A binder for this site on the flagellar protein FlgN from Oscillospiraceae had to cover nonpolar patches spread over several helices while accommodating the acidic and basic side chains among them. The starting design was a helical minibinder of 65 residues that met the target mainly through its first helix. All structures and shifts in binding described here came from computation, with nothing measured.

Target sequence: MSLSQVYEDYLQYLEELADTLEQMAEVTKAKNKAARVGDLVTVESLMKKEQVFSMTLRGMDIKREKMLSEMGLQGVPLSKLAENYPAELFDRARKTVERVQNRYTVFHSASEAARVTMEIALHDIERMLPENQPAPRRDKGEPPPRMKTDFRA

Starting binder and first parent: MKSELEEKKDLIKLVAFFSFMLPLQFSDKNGDKPPENVEEYIIKKLGITKEEYKKYYELYLSFVE

Folding the sequences together gives this model.
Amino acid sequence: MSLSQVYEDYLQYLEELADTLEQMAEVTKAKNKAARVGDLVTVESLMKKEQVFSMTLRGMDIKREKMLSEMGLQGVPLSKLAENYPAELFDRARKTVERVQNRYTVFHSASEAARVTMEIALHDIERMLPENQPAPRRDKGEPPPRMKTDFRA
Amino acid sequence: MKSELEEKKDLIKLVAFFSFMLPLQFSDKNGDKPPENVEEYIIKKLGITKEEYKKYYELYLSFVE
Repeated sequence: MSLSQVYEDYLQYLEELADTLEQMAEVTKAKNKAARVGDLVTVESLMKKEQVFSMTLRGMDIKREKMLSEMGLQGVPLSKLAENYPAELFDRARKTVERVQNRYTVFHSASEAARVTMEIALHDIERMLPENQPAPRRDKGEPPPRMKTDFRA
Repeated sequence: MKSELEEKKDLIKLVAFFSFMLPLQFSDKNGDKPPENVEEYIIKKLGITKEEYKKYYELYLSFVE
């Protein structure tokens, strides 16, 4: 494979990575929603999709390392990739890198959204537990007190 | 042996744990600075116990294998 073809192939790899990250962010959101409502069948199905994505990303990582080695760009951070690209591919490389970085940020943000969803769902479950909060001082057989205020001081 | 509500709570925590762990695998490859102590970070973020972290982490490792 020519060196110029490897530069183009790596940009295509990065676009596929961005697509995978986007899909994974959507699966993360759907999984958290399903878990909140106790839809175990849907959660299990989405986790299988995550497993497939995880395997895909691992295979992509092997391919990534091979292409970087062929370009002599091992260890070059993604933020500096375009600066090391041929001039005729610079603008395309810059845009592709920006897309990957954006999709990575969205995927990482899905984790914070998952935390918020978890907190809401756990709070809802805790309200279903048998520990009721009894009404203040209202025992069986007593009418509700007419307190509006009270003890002002 | 746990109630249905406790099993549901465990599932919700496990799902959130995976949602945090998967993106962290890409932080290193993207050149981002990962948390100094991932275990402490996750425990604090999710409000889980260390025992829960250990359990979910073992499940995560078998999941990505």

Phenylalanine in place of the binder's Lys29 left predicted affinity about level. This first-helix position gave up a salt bridge to target Asp61 and instead lay against target Leu17, Arg64, Leu78, Val100 and Tyr104. The new packing may have only offset the lost charge pair, and the parent was kept.

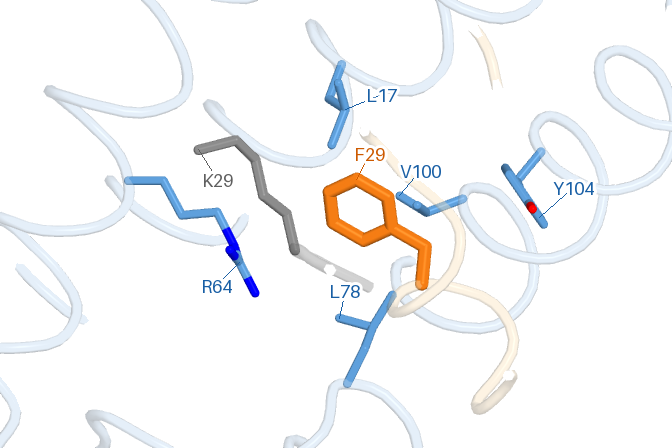
Lys29 (gray, overlaid on the new pose) and its phenylalanine replacement (orange), with target Leu17, Arg64, Leu78, Val100 and Tyr104 in blue. Here and below, any dashes link polar atoms that lie close in one sampled model; only those that persist from model to model count as bonds in the text.

With tryptophan in place of Ile12, the mutant came out behind in the prediction. The isoleucine, also in the first helix, had nestled among target Ala35, Met118, Ala121 and Leu122. The mutant could not be placed reliably, perhaps because the indole was too large for that patch.

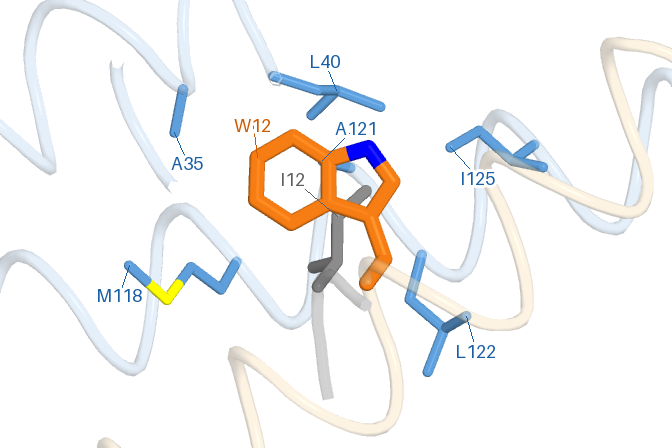
Tryptophan in place of Ile12, near target Ala35, Met118, Ala121 and Leu122.

Proline in place of Asp32, in a binder loop, made little difference to predicted affinity. A hydrogen bond to target Tyr104 gave way to contact with target His108, the pose shifted, and binder Lys29 lost its salt bridge. New contacts from binder Lys8 to target Arg36 may have compensated. The change was not kept.

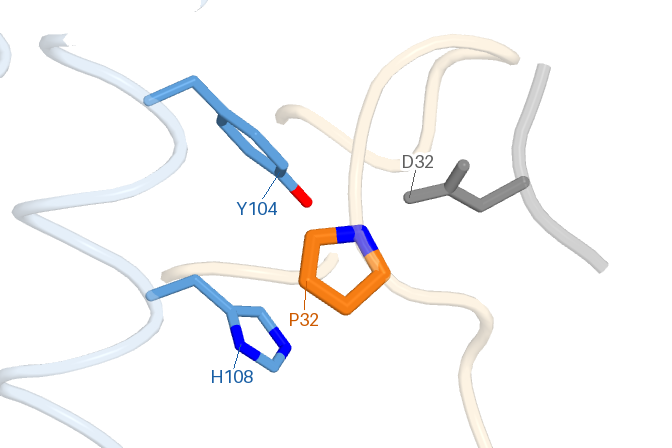
Proline in place of Asp32, with the parent overlaid on the new pose, beside target Tyr104 and His108.

Glutamate in place of Ile12 decreased predicted affinity. No dependable pose emerged, plausibly because burying a carboxylate in the isoleucine's nonpolar surroundings would strip it of water without supplying a partner.

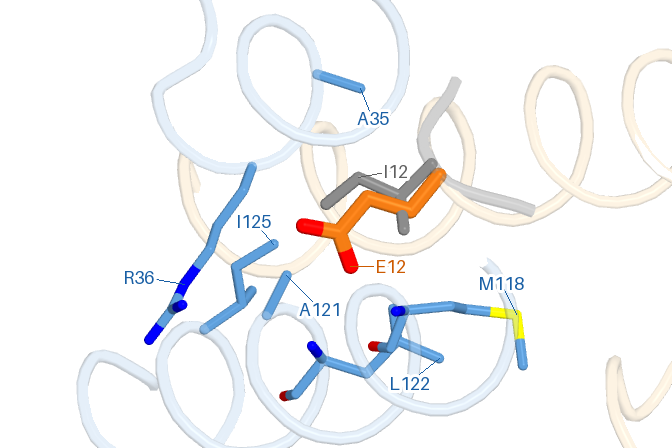
Glutamate in place of Ile12, overlaid on the parent's pose near target Ala35, Met118, Ala121 and Leu122.

A mutant with isoleucine in place of Pro23 came out even in the prediction and was set aside. The new first-helix side chain kept the proline's contacts with target Phe107 and His108 and added target Ser111, which lost its hydrogen bond to the backbone of binder Ser19. The proline ring itself seemed dispensable.

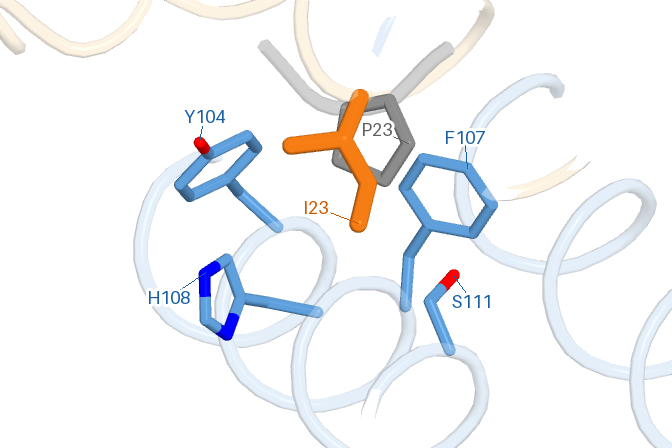
Isoleucine in place of Pro23, with target Phe107, His108 and Ser111.

Isoleucine in place of Lys8 put the design behind its parent in the prediction. The lysine had rested against target Gly38 and Ile125 from early in the first helix, whereas the mutant's placement was uncertain. A flexible chain with a polar tip may have suited this spot, though the contacts did not establish why.

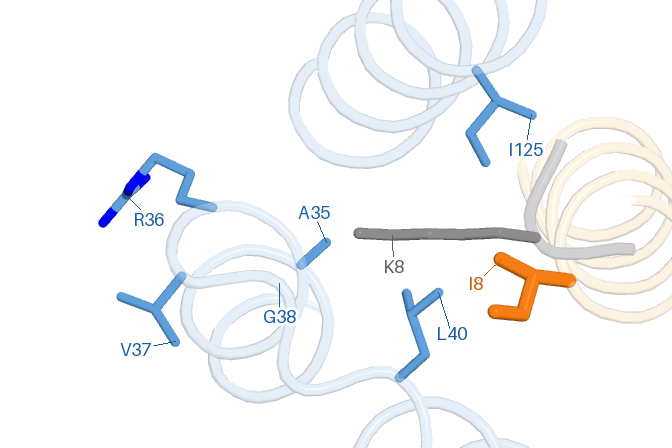
Isoleucine in place of Lys8, near target Arg36, Gly38, Leu40 and Ile125.

With tyrosine in place of Ser19, predicted affinity decreased. The serine sat midway along the first helix, its backbone hydrogen-bonded to target Ser111. The mutant had no trustworthy pose, suggesting too little room for a rigid ring.

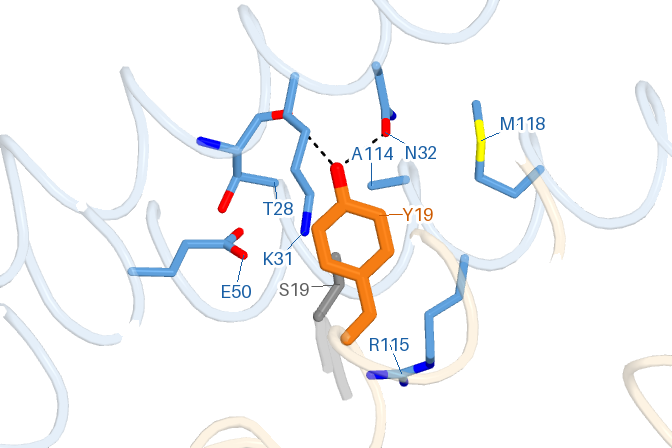
Tyrosine in place of Ser19, near target Lys31, Glu50, Ala114 and Arg115.

Arginine in place of Ala16 came out ahead in the prediction, and this mutant became the parent. From the first helix, alanine had touched only target Met118, while arginine also reached target Glu119. A long chain ending in a positive charge probably suited a nonpolar surface beside an acid, even though binder Lys45 lost its salt bridge to target Glu112.

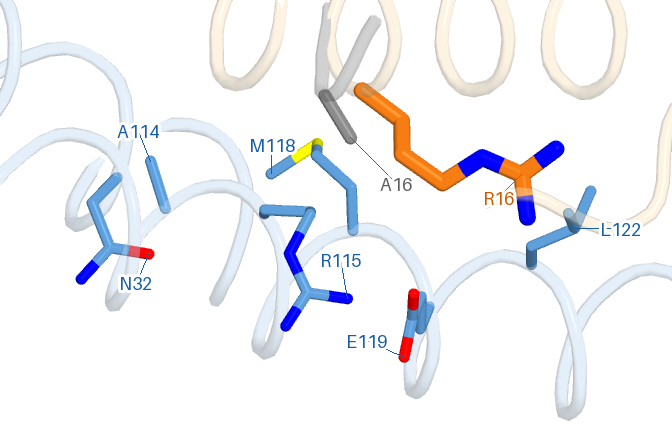
Arginine in place of Ala16, with target Arg115, Met118, Glu119 and Leu122.

Alanine in place of Phe18 decreased predicted affinity relative to the new parent. The first-helix ring had leaned on target Met47, which the methyl group scarcely reached. Uncovering the methionine was a likely cost, although contacts also rearranged near the binder's amino terminus.

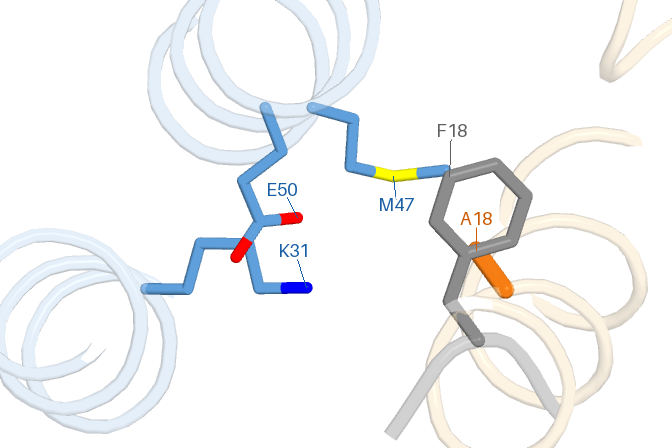
Alanine in place of Phe18, near target Lys31, Met47 and Glu50.

Phenylalanine in place of Lys29, now alongside binder Arg16, increased predicted affinity and was carried forward. The ring kept the lysine's contacts with target Leu17 and Arg64 and traded the salt bridge to target Asp61 for packing against target Val100 and Tyr104. Binder Asp28 also formed a salt bridge with target Arg64. That replacement charge pair might explain why a previously neutral change helped here.

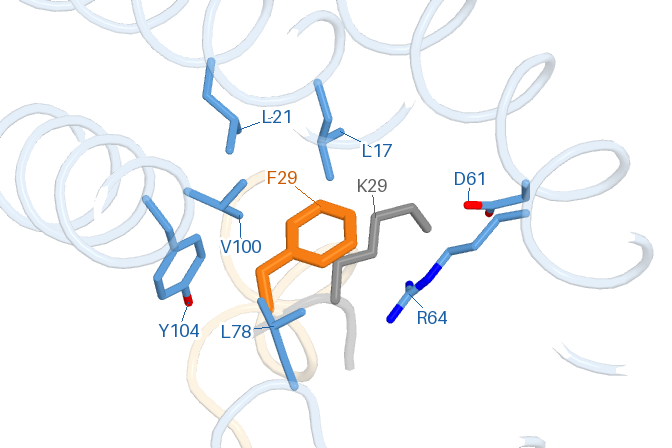
Phenylalanine in place of Lys29, among target Leu17, Asp61, Arg64, Val100 and Tyr104.

The mutant with leucine in place of Arg16 came out behind in the prediction. Leucine touched target Arg115 and Leu122 as well as Met118 and Glu119, but could not make the salt bridge to Glu119 that arginine formed in this parent. Charge pairing appeared to matter more here than broader packing.

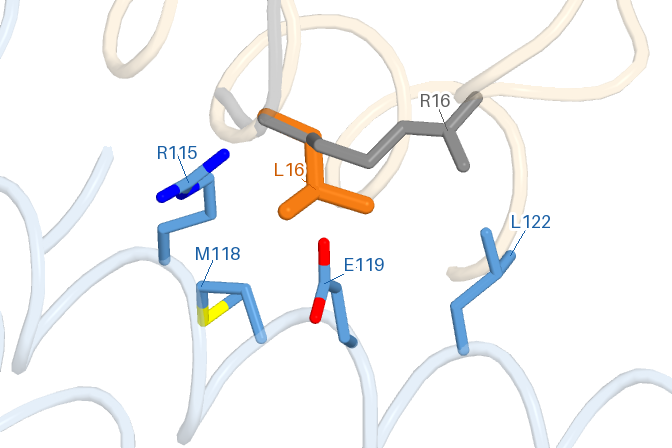
Leucine in place of Arg16, with target Arg115, Met118, Glu119 and Leu122.

Isoleucine in place of Phe63, in the binder's third helix, left predicted affinity essentially unchanged and was not adopted. The side chain stayed against target Gln51 and exchanged target Met47 for Lys48, so an aromatic ring did not seem essential.

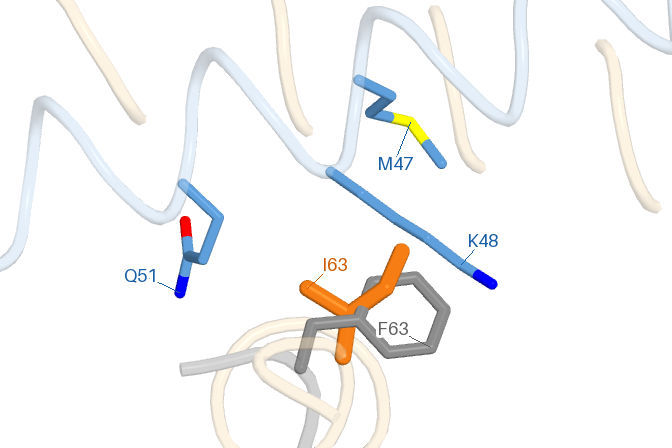
Isoleucine in place of Phe63, beside target Met47, Lys48 and Gln51.

With aspartate in place of Ser19, the prediction was roughly a tie, and the parent stayed. A hydrogen bond to target Lys31 became a salt bridge, and contacts with target Ala114 and Arg115 persisted. The carboxylate also lay near target Glu50, where repulsion may have cancelled the gain.

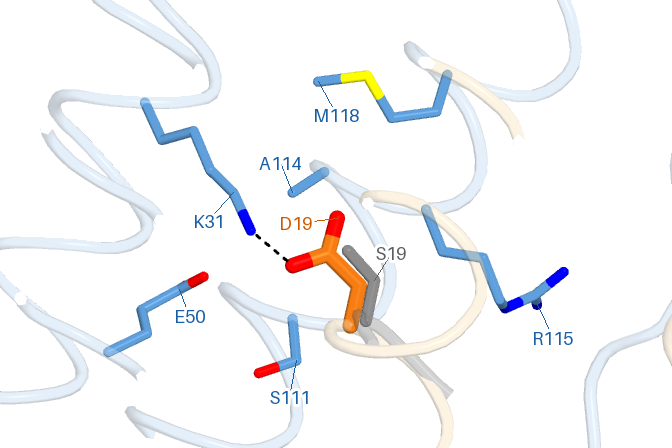
Aspartate in place of Ser19, with target Lys31, Glu50, Ala114 and Arg115.

Valine in place of Ile12 held predicted affinity about steady, and isoleucine was retained. The shorter side chain no longer reached target Ile125 but still met target Met118, Ala121 and Leu122. Compact, branched hydrocarbon was apparently enough for this patch.

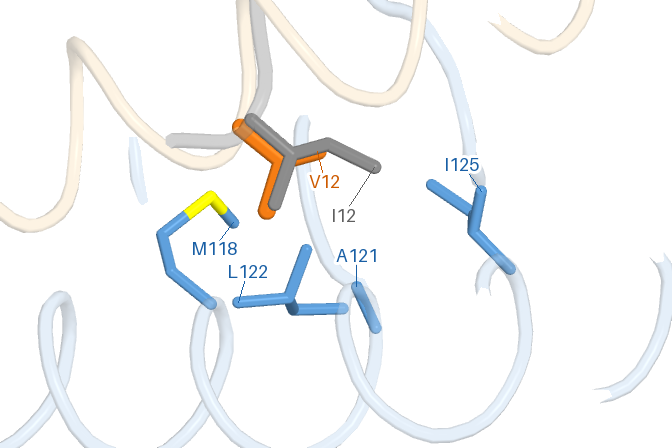
Valine in place of Ile12, with target Met118, Ala121, Leu122 and Ile125.

Leucine in place of Glu6, together with lysine in place of Ile12, came out far behind in the prediction. Binder Glu6 had only grazed target Leu129, while Ile12 had occupied the nonpolar patch around target Met118. The mutant found no reliable pose. A charge in that patch was the likelier cause, given the earlier glutamate result, but neither change was tested alone.

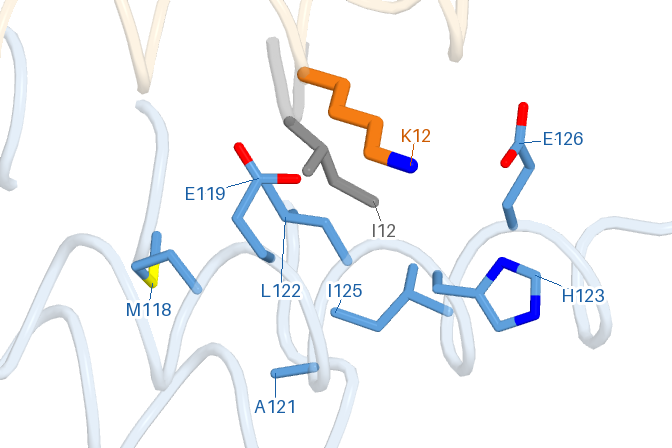
Lysine in place of Ile12, near target Met118, Ala121, Leu122 and Ile125.

Glutamate in place of Ser19, combined with tyrosine in place of Phe26, increased predicted affinity, and both passed into the parent. Like aspartate, the glutamate paired with target Lys31 while lying near target Glu50, but it also hydrogen-bonded to target Ser111. Farther along the first helix, the tyrosine preserved the ring's contacts with target Leu57 and Tyr104 and added a hydrogen bond to target Asp61. Either set of polar contacts, or both, could have produced the gain.

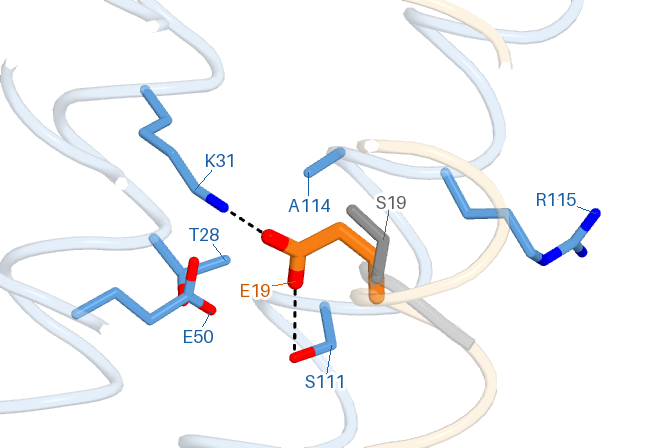
Glutamate in place of Ser19, with target Lys31, Glu50, Ser111 and Arg115.

With valine in place of Leu11, predicted affinity decreased. The first-helix leucine had only brushed target Leu40, Glu44 and Met47, and valine settled against Glu44. Elsewhere, binder Ile12 lost target Ile125 and binder Leu22 lost target Met24. Valine's lower helix propensity may have contributed, since the local contacts explained little.

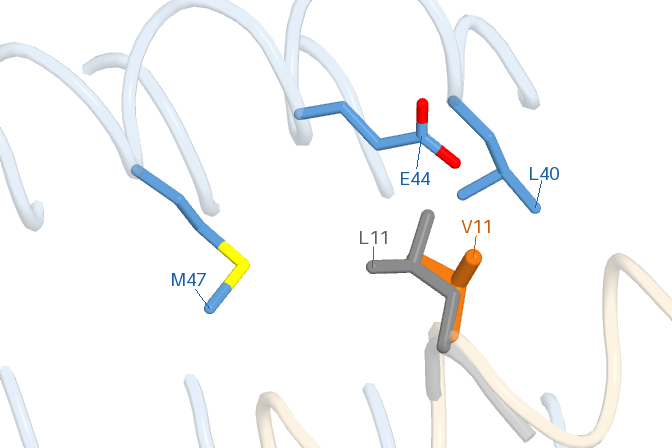
Valine in place of Leu11, near target Leu40, Glu44 and Met47.

Isoleucine in place of Asp28 came out behind in the prediction. In this parent the first-helix aspartate made only glancing contact with target Arg64, and isoleucine merely skimmed that residue and target Leu78. The distant salt bridge from binder Arg16 to target Glu119 disappeared, but the nearby contacts offered no clear cause.

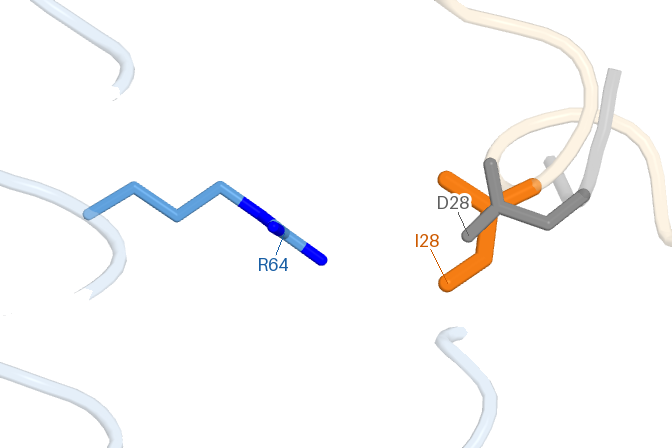
Isoleucine in place of Asp28, beside target Arg64.

The best design carried arginine in place of Ala16, glutamate in place of Ser19, tyrosine in place of Phe26 and phenylalanine in place of Lys29. It came out far ahead of the start in the prediction, with a confidently modelled interface.

Final binder: MKSELEEKKDLIKLVRFFEFMLPLQYSDFNGDKPPENVEEYIIKKLGITKEEYKKYYELYLSFVE

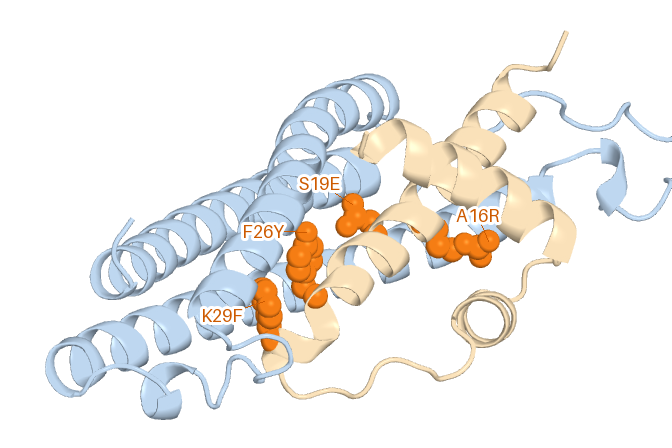
The whole final complex, with the target in pale blue, the binder in pale orange and the side chains that differ from the start as orange spheres.

Overall, the predictions favored a long first helix that laid nonpolar side chains on the target's hydrophobic patches and gave nearby charges a partner. Binder position 12 called for isoleucine or valine against target Met118, Ala121 and Leu122, and position 18 for phenylalanine rather than alanine over target Met47. Arginine was preferred at position 16, paired with target Glu119, and in its presence so was phenylalanine at 29, against target Leu17, Val100 and Tyr104. Glutamate at 19 and tyrosine at 26 were favored as a pair, facing target Lys31 and Asp61 respectively. Binder positions 23, 32 and 63 each tolerated the one alternative tried. The predictions argued against bulk or charge at 12, tyrosine at 19 and valine at 11, and against exchanging the binder's charged Lys8, Arg16 or Asp28 for branched hydrocarbon.